The target is a DUF3717 domain-containing protein from Burkholderiales.

Target sequence: MELTVIQIESAINYWRNRSPATGDELRLCPQASALGGTYARMIYEHRSTVLLDEMDSTARDAWHVFQTACSAV

Starting antibody Fv: VH: EVQLVQSGAEVKKPGSSVKVSCKASGGTFNSRGASWVRQAPGQGLEWMGAIVLLIDETNYAQKFQGRVTITADESTSTAYMELSSLRSEDTAVYYCARSPEGGPPLGYWGQGTLVTVSS VL: NFMLTQPHSVSESPGKTVTISCTRSSGSIGSNYVQWYQQRPGSAPTTVIYEDSKRLSGVPDRFSGSIDSSSNSASLTISGLKTEDEADYYCQSVDSSTYNEIFGGGTKLTVL

The two are predicted to dock like this:
Amino acid sequence: MELTVIQIESAINYWRNRSPATGDELRLCPQASALGGTYARMIYEHRSTVLLDEMDSTARDAWHVFQTACSAV
Amino acid sequence: EVQLVQSGAEVKKPGSSVKVSCKASGGTFNSRGASWVRQAPGQGLEWMGAIVLLIDETNYAQKFQGRVTITADESTSTAYMELSSLRSEDTAVYYCARSPEGGPPLGYWGQGTLVTVSS
Amino acid sequence: NFMLTQPHSVSESPGKTVTISCTRSSGSIGSNYVQWYQQRPGSAPTTVIYEDSKRLSGVPDRFSGSIDSSSNSASLTISGLKTEDEADYYCQSVDSSTYNEIFGGGTKLTVL
């Protein structure tokens, strides 16, 4: 399954809104951080899409939770 | 319609710093990243580094690590590159290149900024 | 980082076809997308090809990009050459070990 950079951005923003950064370090939750790593690689590599199989398991799980949340409404 | 407009040419002395700006203007523009590339006179393109705007993450070429700082101000749609400890071999045209939302990677290039380092 | 090697110059007559090669020194050319940029004298670079073979909007279809795994190279092919195509052409890819953008040395195209 192939995800667009827009879909990844939406998932990052979903997790940021549920788990805002804390303290002076501005730390992201693990889910937003893992999705952020995927996103950065896409931007650095000039890619518009990523395969789910290329994502680490934390990022994939974070995506699936976000996708389920969007479908529930 | 979107244009990247860079700050004007600069003449600098060795050991000083320069900060070049790159502002997106004309229509709606959301950028995912900005890369900085330089070109010495008569030479090819040399990548310096990039910023990923959404997560405020930077990546620098090893050659420039410790001398370059790339930042962005999303409220003004402006990216910046600062190069310190300037030497004569830093004389070049400095370009920004930006990736628009929904568009091709590095689809927009600024007009370039000539930085001349001379004593 | 790997290197991208281009011929220093190529020339051809109007109406003919040229191919500019871009050879990757280590790792597979297919591991990362290749972009092509055009730089006319006195101007900033402009994107011609991205993601190996996709033309930027407004780029004539006589410009094409391709990948050859056997020679570990990318190619920019320009058919029906026009004098306005006279420019420097750069290939670019990313080294995933560092996420550095790697540019080829550039090729000066002369249209005689």
């Amino acid at each position: 399954m192939e995800l667009t950079v827009i879909q990844i951005e939406s998932a990052i923003n979903y997790w940021r809104n549920r788990s805002p950064a804390t303290g002076d370090e501005l730390r992201l939750c693990p889910q937003a951080s893992a999705l952020g790593g995927t996103y950065a690689r896409m931007i650095y590599e000039h890619r518009s899409t990523v395969l789910l199989d290329e994502m680490d398991s934390t990022a994939r799980d974070a995506w699936h939770v976000f996708q389920t949340a969007c479908s529930a409404v | 319609e979107v244009q990247l407009v860079q700050s004007g040419a600069e003449v600098k002395k060795p050991g000083s710093s320069v900060k070049v700006s790159c502002k997106a203007s004309g229509g709606t523009f959301n950028s995912r990243g900005a890369s900085w590339v330089r070109q010495a006179p008569g030479q090819g393109l040399e990548w310096m580094g990039a910023i990923v705007l959404l997560i405020d993450e930077t990546n620098y070429a090893q050659k420039f690590q410790g001398r370059v700082t790339i930042t962005a101000d999303e409220s003004t749609s402006t990216a910046y590159m600062e190069l310190s400890s300037l030497r004569s071999e830093d004389t070049a045209v400095y370009y920004c290149a930006r990736s628009p939302e929904g568009g091709p990677p590095l689809g927009y290039w600024g007009q370039g900024t000539l930085v001349t380092v001379s004593s | 980082n790997f290197m991208l090697t281009q011929p220093h110059s190529v020339s051809e007559s109007p109406g003919k076809t040229v191919t500019i090669s871009c050879t990757r020194s280590s790792g597979s050319i297919g591991s990362n997308y290749v972009q092509w940029y055009q730089q006319r004298p006195g101007s900033a670079p402009t994107t011609v090809i991205y993601e190996d073979s996709k033309r930027l909007s407004g780029v004539p279809d006589r410009f094409s990009g391709s990948i050859d795994s056997s020679s570990n190279s990318a190619s920019l092919t320009i058919s029906g050459l026009k004098t306005e195509d006279e420019a420097d052409y750069y290939c670019q890819s990313v080294d995933s070990s560092t996420y550095n953008e790697i540019f080829g040395g550039g090729t000066k195209l002369t249209v005689l």

Every structure and effect described here comes from computational prediction, not from measurement.

## Trial 1: VL Ser96Leu

By the model's reckoning, the VL Ser96Leu variant (numbered sequentially along each chain) is a weaker binder than the starting design, our first baseline. In CDR-L3, the serine hydrogen-bonds to target Glu45. Leucine can only rest against that glutamate, and VL Val94 loses its own contact with it. A carboxylate probably prefers a polar partner here, and the serine stays.

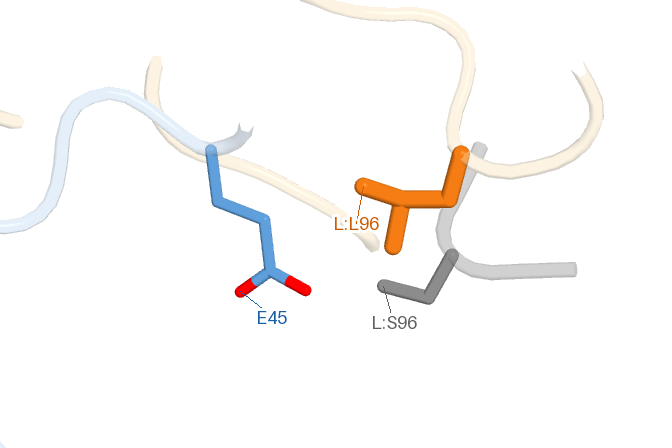
VL Ser96Leu, with the old side chain in gray, the new one in orange and target Glu45 in blue. These views use one predicted model apiece and draw its polar contacts as dashes; the description keeps to bonds found in a majority of the models.

## Trial 2: VL Tyr99His

When VL Tyr99His is introduced, predicted binding improves. Both rings lie against target Arg41, Tyr44 and Glu45 from CDR-L3, but histidine adds a hydrogen bond to Glu45. That may outweigh the loss of a bond between VL Glu51 and target Ser48. This variant becomes the baseline.

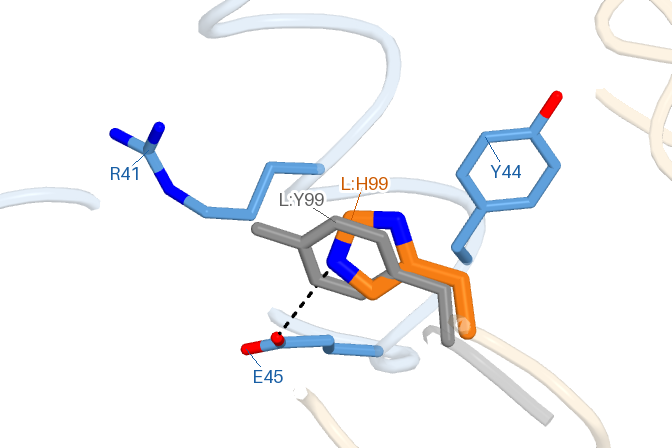
VL Tyr99His beside target Arg41, Tyr44 and Glu45.

## Trial 3: VH Val52Ser and Glu57Asp

Together, VH Val52Ser and Glu57Asp, both in CDR-H2, are predicted to hinder binding severely. Valine nestles against target Tyr39, Ile43 and Tyr44, whereas serine only grazes the tyrosines. Aspartate gains a hydrogen bond to target Tyr44, so the lost hydrophobic packing is the likelier cause, though the pair cannot prove it. Neither substitution is kept.

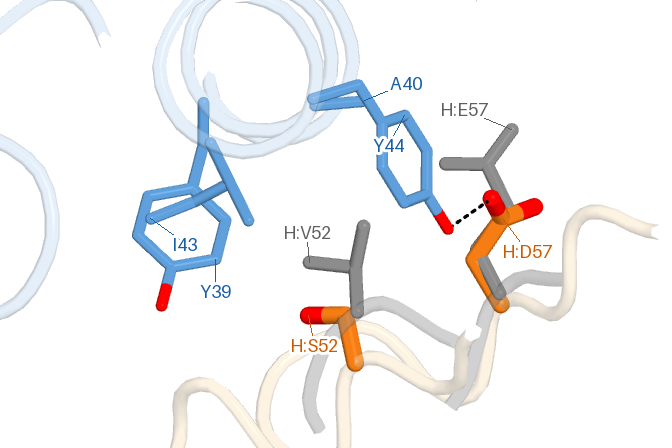
VH Val52Ser and Glu57Asp with target Tyr39, Ala40, Ile43 and Tyr44.

## Trial 4: VH Leu54Arg and Glu57Trp

VH Leu54Arg with Glu57Trp: a far worse predicted binder. In the baseline, this CDR-H2 leucine touches target Glu9, Ile12 and Tyr39 and makes a backbone hydrogen bond to Arg16, while VH Glu57 skims target Ala40 and Tyr44. The variant cannot be placed reliably, so its contacts are unknown. Two bulkier side chains may crowd the loop, and the baseline stands.

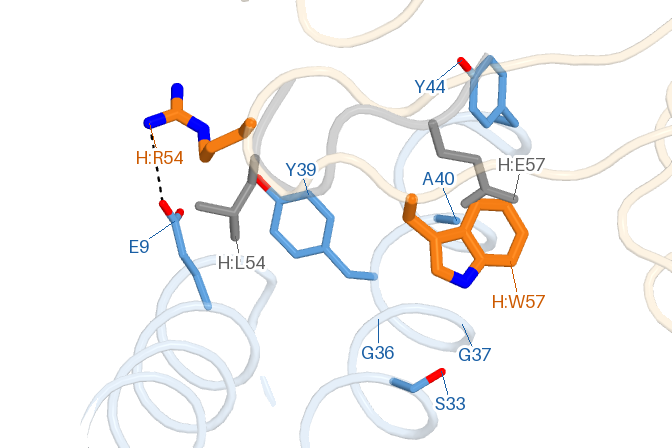
VH Leu54Arg and Glu57Trp among target residues including Glu9, Tyr39, Ala40 and Tyr44.

## Trial 5: VH Arg32Leu and Asn59Tyr

The model rates the variant with VH Arg32Leu and Asn59Tyr a much weaker binder than the baseline. The CDR-H1 arginine forms a salt bridge with target Glu9 and touches Val5 and Ile43; the CDR-H2 asparagine leans on target Tyr44. With no trustworthy structure for the variant, neither substitution can be singled out, and both are dropped.

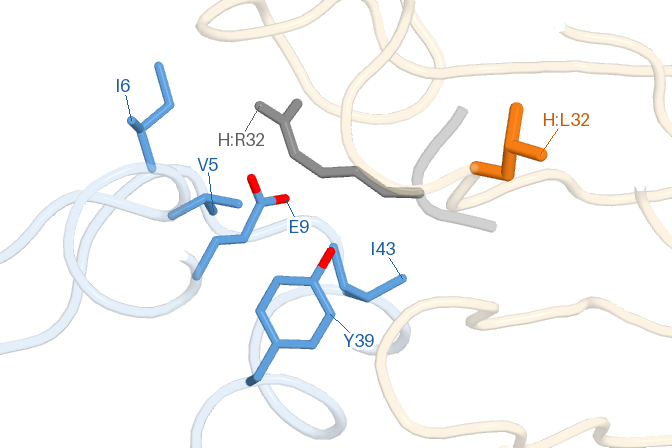
VH Arg32Leu near target Val5, Ile6, Glu9, Tyr39 and Ile43.

## Trial 6: VH Glu57Asp and VL Glu101Asp

When VH Glu57Asp and VL Glu101Asp enter the baseline, modelled binding improves. Each keeps its charge but shortens by one carbon. VH Asp57 turns a marginal contact into backbone and side-chain hydrogen bonds with target Tyr44, which also picks up contacts from VH Ala50, Thr58 and Asn59. In CDR-L3, VL Asp101 hydrogen-bonds to target His46, where glutamate simply lay against it. The shorter acids may fit better, although their shares of the gain are unknown. Both carry forward.

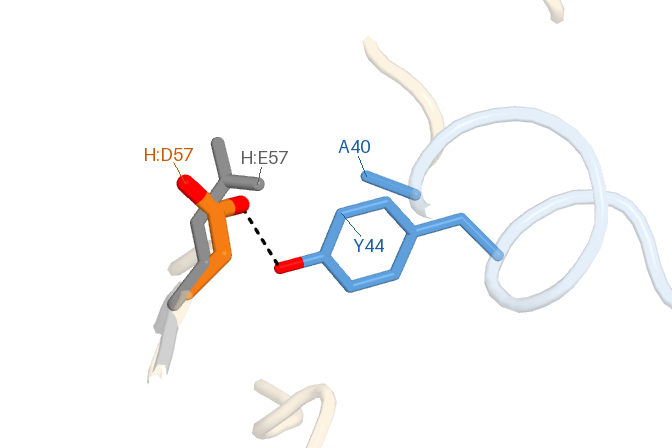
VH Glu57Asp beside target Ala40 and Tyr44.

## Trial 7: VL Gln35His

For this binder, VL Gln35His is predicted to be binding-neutral. The CDR-L1 glutamine hardly reaches target His46, and histidine makes no lasting contact, so there seems little to lose. Added packing between VH Asp57 and target Tyr44 brings no clear benefit, and the glutamine stays.

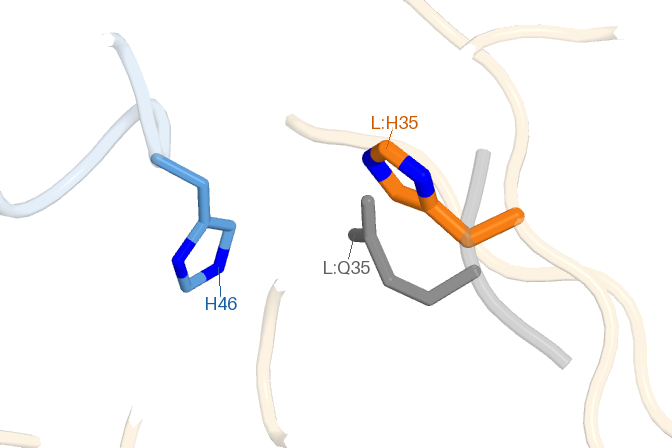
VL Gln35His near target His46.

## Trial 8: VL Ser96Gly and Asp101Ile

VL Ser96Gly with Asp101Ile: a worse binder in the model. These CDR-L3 substitutions remove hydrogen bonds to target Glu45 and His46, respectively. VL Glu51 takes up contact with His46, but the recent gains of VH Ala50, Thr58 and Asn59 at target Tyr44 vanish. Losing polar partners plausibly explains the decline, and the baseline is unchanged.

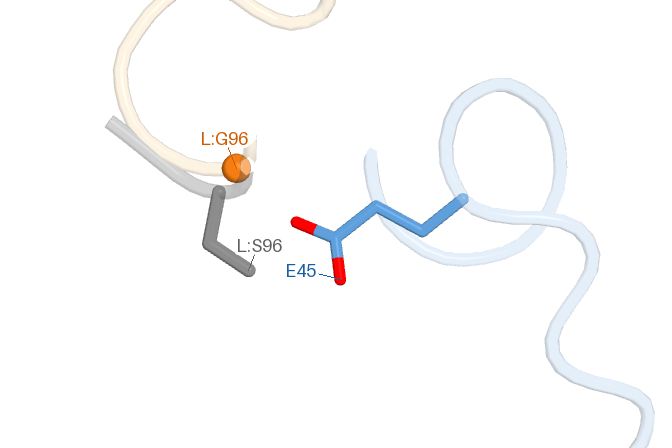
VL Ser96Gly beside target Glu45.

## Trial 9: VH Asp57Leu

By the model's estimate, the VH Asp57Leu variant binds more weakly than the baseline. Leucine keeps the backbone hydrogen bond to target Tyr44 but trades the side-chain bond for packing. That tyrosine also loses its contact with VH Ala50 and its bond to VH Asn59, and new VL contacts with target Arg47 and Ser48 do not compensate. This single substitution suggests that a hydrogen-bond acceptor matters here, and aspartate remains.

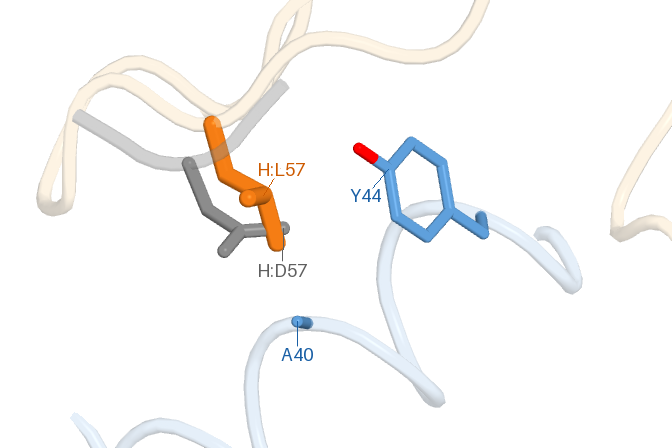
VH Asp57Leu with target Ala40 and Tyr44.

## Trial 10: VH Arg32Pro and Pro105Gly

Introducing VH Arg32Pro and Pro105Gly leaves predicted binding essentially unchanged. VH Pro32 touches only target Ile43, giving up the salt bridge to Glu9, and the CDR-H3 glycine scarcely meets target His46. New contacts from VL Tyr33 and Glu51 to target Arg47 and Ser48 may offset these losses. The baseline holds, but its salt bridge looks dispensable.

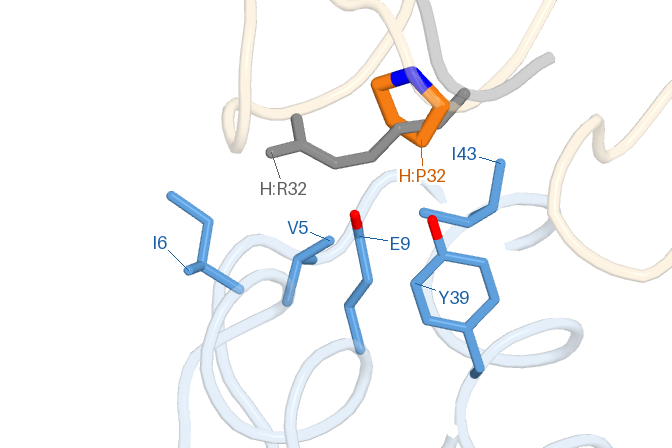
VH Arg32Pro near target Val5, Ile6, Glu9, Tyr39 and Ile43.

## Trial 11: VH Gly33Leu and VL His99Glu

For this binder, VH Gly33Leu with VL His99Glu helps computed binding. In CDR-H1, leucine reaches target Ile43 and Tyr44, where glycine had no stable contact. VL Glu99 keeps histidine's packing against target Arg41, Tyr44 and Glu45, but brings a negative charge close to Glu45. The added hydrophobic contact is the more obvious explanation, though neither substitution is tested alone. Both join the baseline.

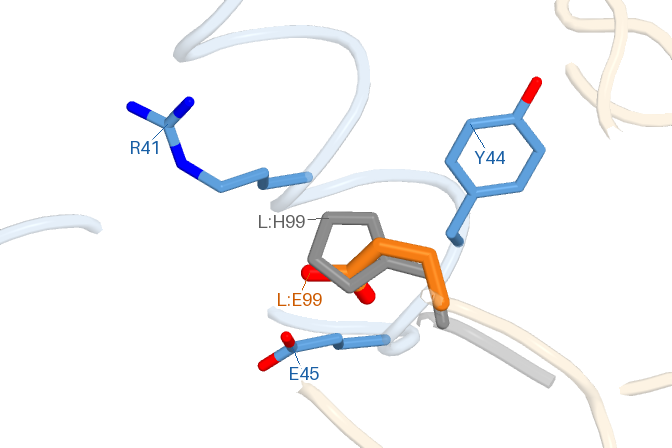
VL His99Glu beside target Arg41, Tyr44 and Glu45.

## Trial 12: VH Arg32Pro and Asp57Glu

VH Arg32Pro with Asp57Glu: no appreciable change in predicted binding. Proline again keeps target Ile43 and forfeits the salt bridge, while VH Glu101 now touches target Val5. VH Glu57 loses the backbone bond to target Tyr44 but retains a side-chain bond, consistent with an acceptor being useful there. Neither substitution is adopted.

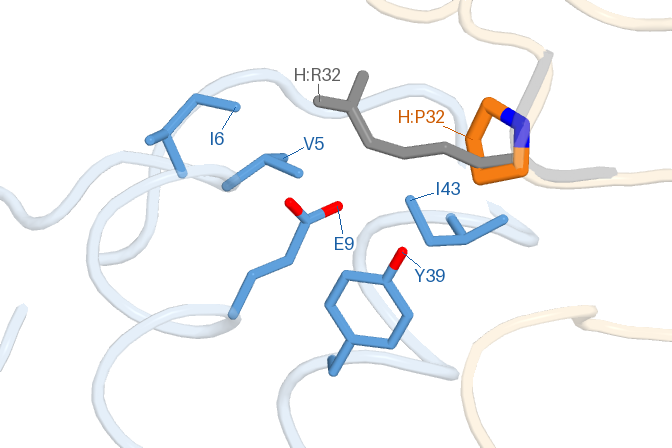
VH Arg32Pro with target Val5, Ile6, Glu9, Tyr39 and Ile43.

## Trial 13: VH Asp56Ser and VL Val94Ala

The model finds the variant with VH Asp56Ser and VL Val94Ala about as good a binder as the baseline. VH position 56, in CDR-H2, has no steady target contact either way, and the CDR-L3 alanine touches target Glu45 as valine does. Extra VH contacts with target Tyr44 may balance those that VL Asn32 and Glu99 lose with Glu45. The baseline stays.

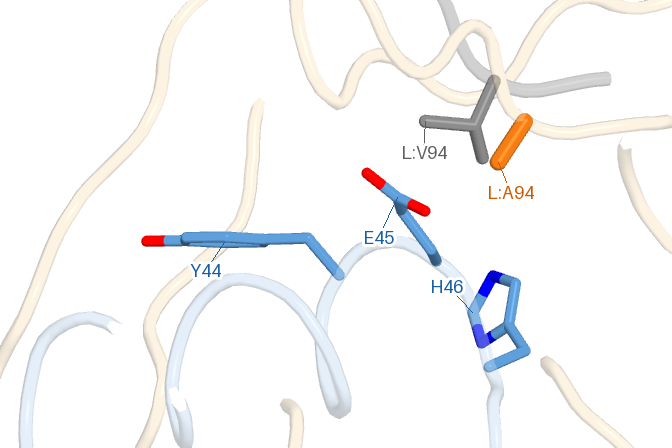
VL Val94Ala near target Tyr44, Glu45 and His46.

## Trial 14: VH Arg32Tyr and VL Val94Leu

When VH Arg32Tyr and VL Val94Leu are introduced, predicted binding weakens. Tyrosine loses the salt bridge and, unlike proline, only brushes target Ile43. Leucine adds contact with target Tyr44, but VL Ser31, Asn32 and Glu99 lose contacts with target Arg47, Glu45 and Arg41, respectively. Either replacement might fit poorly, and neither is kept.

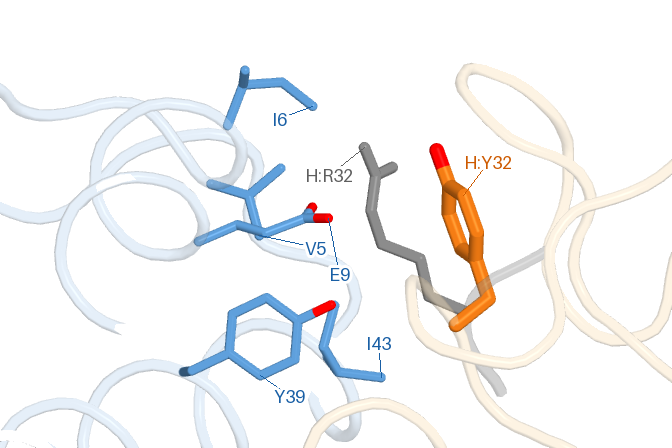
VH Arg32Tyr beside target Val5, Ile6, Glu9, Tyr39 and Ile43.

## Trial 15: VL Val94Asn

VL Val94Asn is expected to be binding-neutral. Asparagine preserves valine's contact with target Glu45 and adds a hydrogen bond to the backbone of Tyr44, while VL Tyr33 meets target His46. The cost of stripping water from an amide may cancel these gains. Valine is retained.

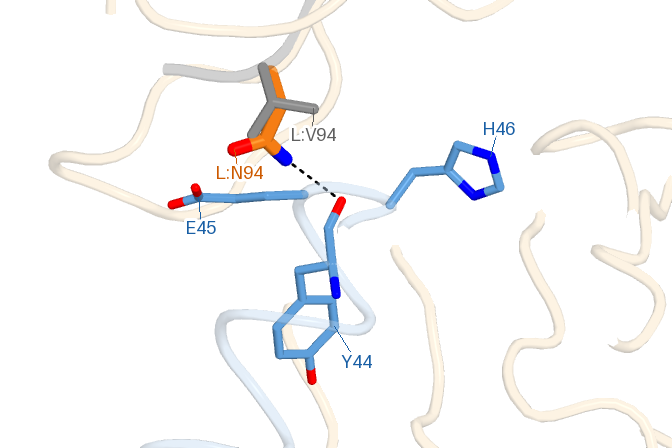
VL Val94Asn with target Tyr44, Glu45 and His46.

## The overall best design

The best design is the baseline set in trial 11, predicted to bind far better than the start. It differs from the start by VH Gly33Leu, VH Glu57Asp, VL Tyr99Glu and VL Glu101Asp, and its interface is modelled with confidence.

Final sequence: VH: EVQLVQSGAEVKKPGSSVKVSCKASGGTFNSRLASWVRQAPGQGLEWMGAIVLLIDDTNYAQKFQGRVTITADESTSTAYMELSSLRSEDTAVYYCARSPEGGPPLGYWGQGTLVTVSS VL: NFMLTQPHSVSESPGKTVTISCTRSSGSIGSNYVQWYQQRPGSAPTTVIYEDSKRLSGVPDRFSGSIDSSSNSASLTISGLKTEDEADYYCQSVDSSTENDIFGGGTKLTVL

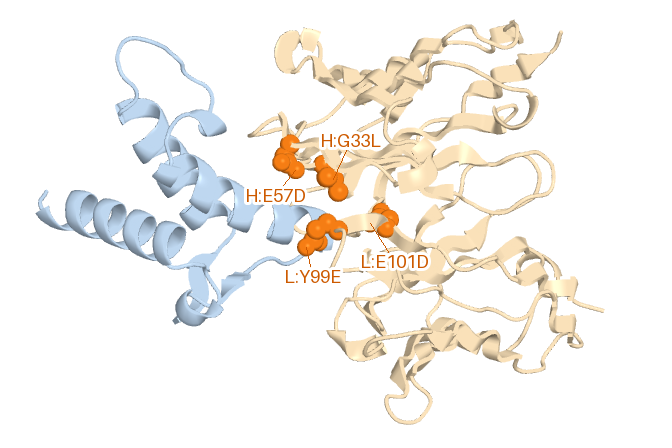
The final complex, with the target in pale blue, the binder in pale orange and side chains that differ from the start as orange spheres.

The predictions favor a binder that covers the target's helical Tyr39, Ala40, Ile43 and Tyr44 with aliphatic side chains, here VH Leu33, Val52, Leu54 and Ile55. They also favor a hydrogen-bond acceptor at VH 57 for target Tyr44, and a small polar donor at VL 96 for target Glu45. At VL 99, histidine outranks tyrosine. Glutamate there and aspartate at VL 101 are each supported only as half of a pair, and the latter's bond to target His46 is absent from the final model.

There is more latitude at VH 32, which tolerates proline in the pairs tried, and at VL 94, which accepts alanine or asparagine. The predictions argue against leucine at VH 57 or VL 96, where it removes a hydrogen bond. On paired evidence alone, they also discourage polar or charged replacements at VH 52 and 54, large aromatics at VH 32, 57 and 59, and stripping the polar side chains from VL 96 and 101.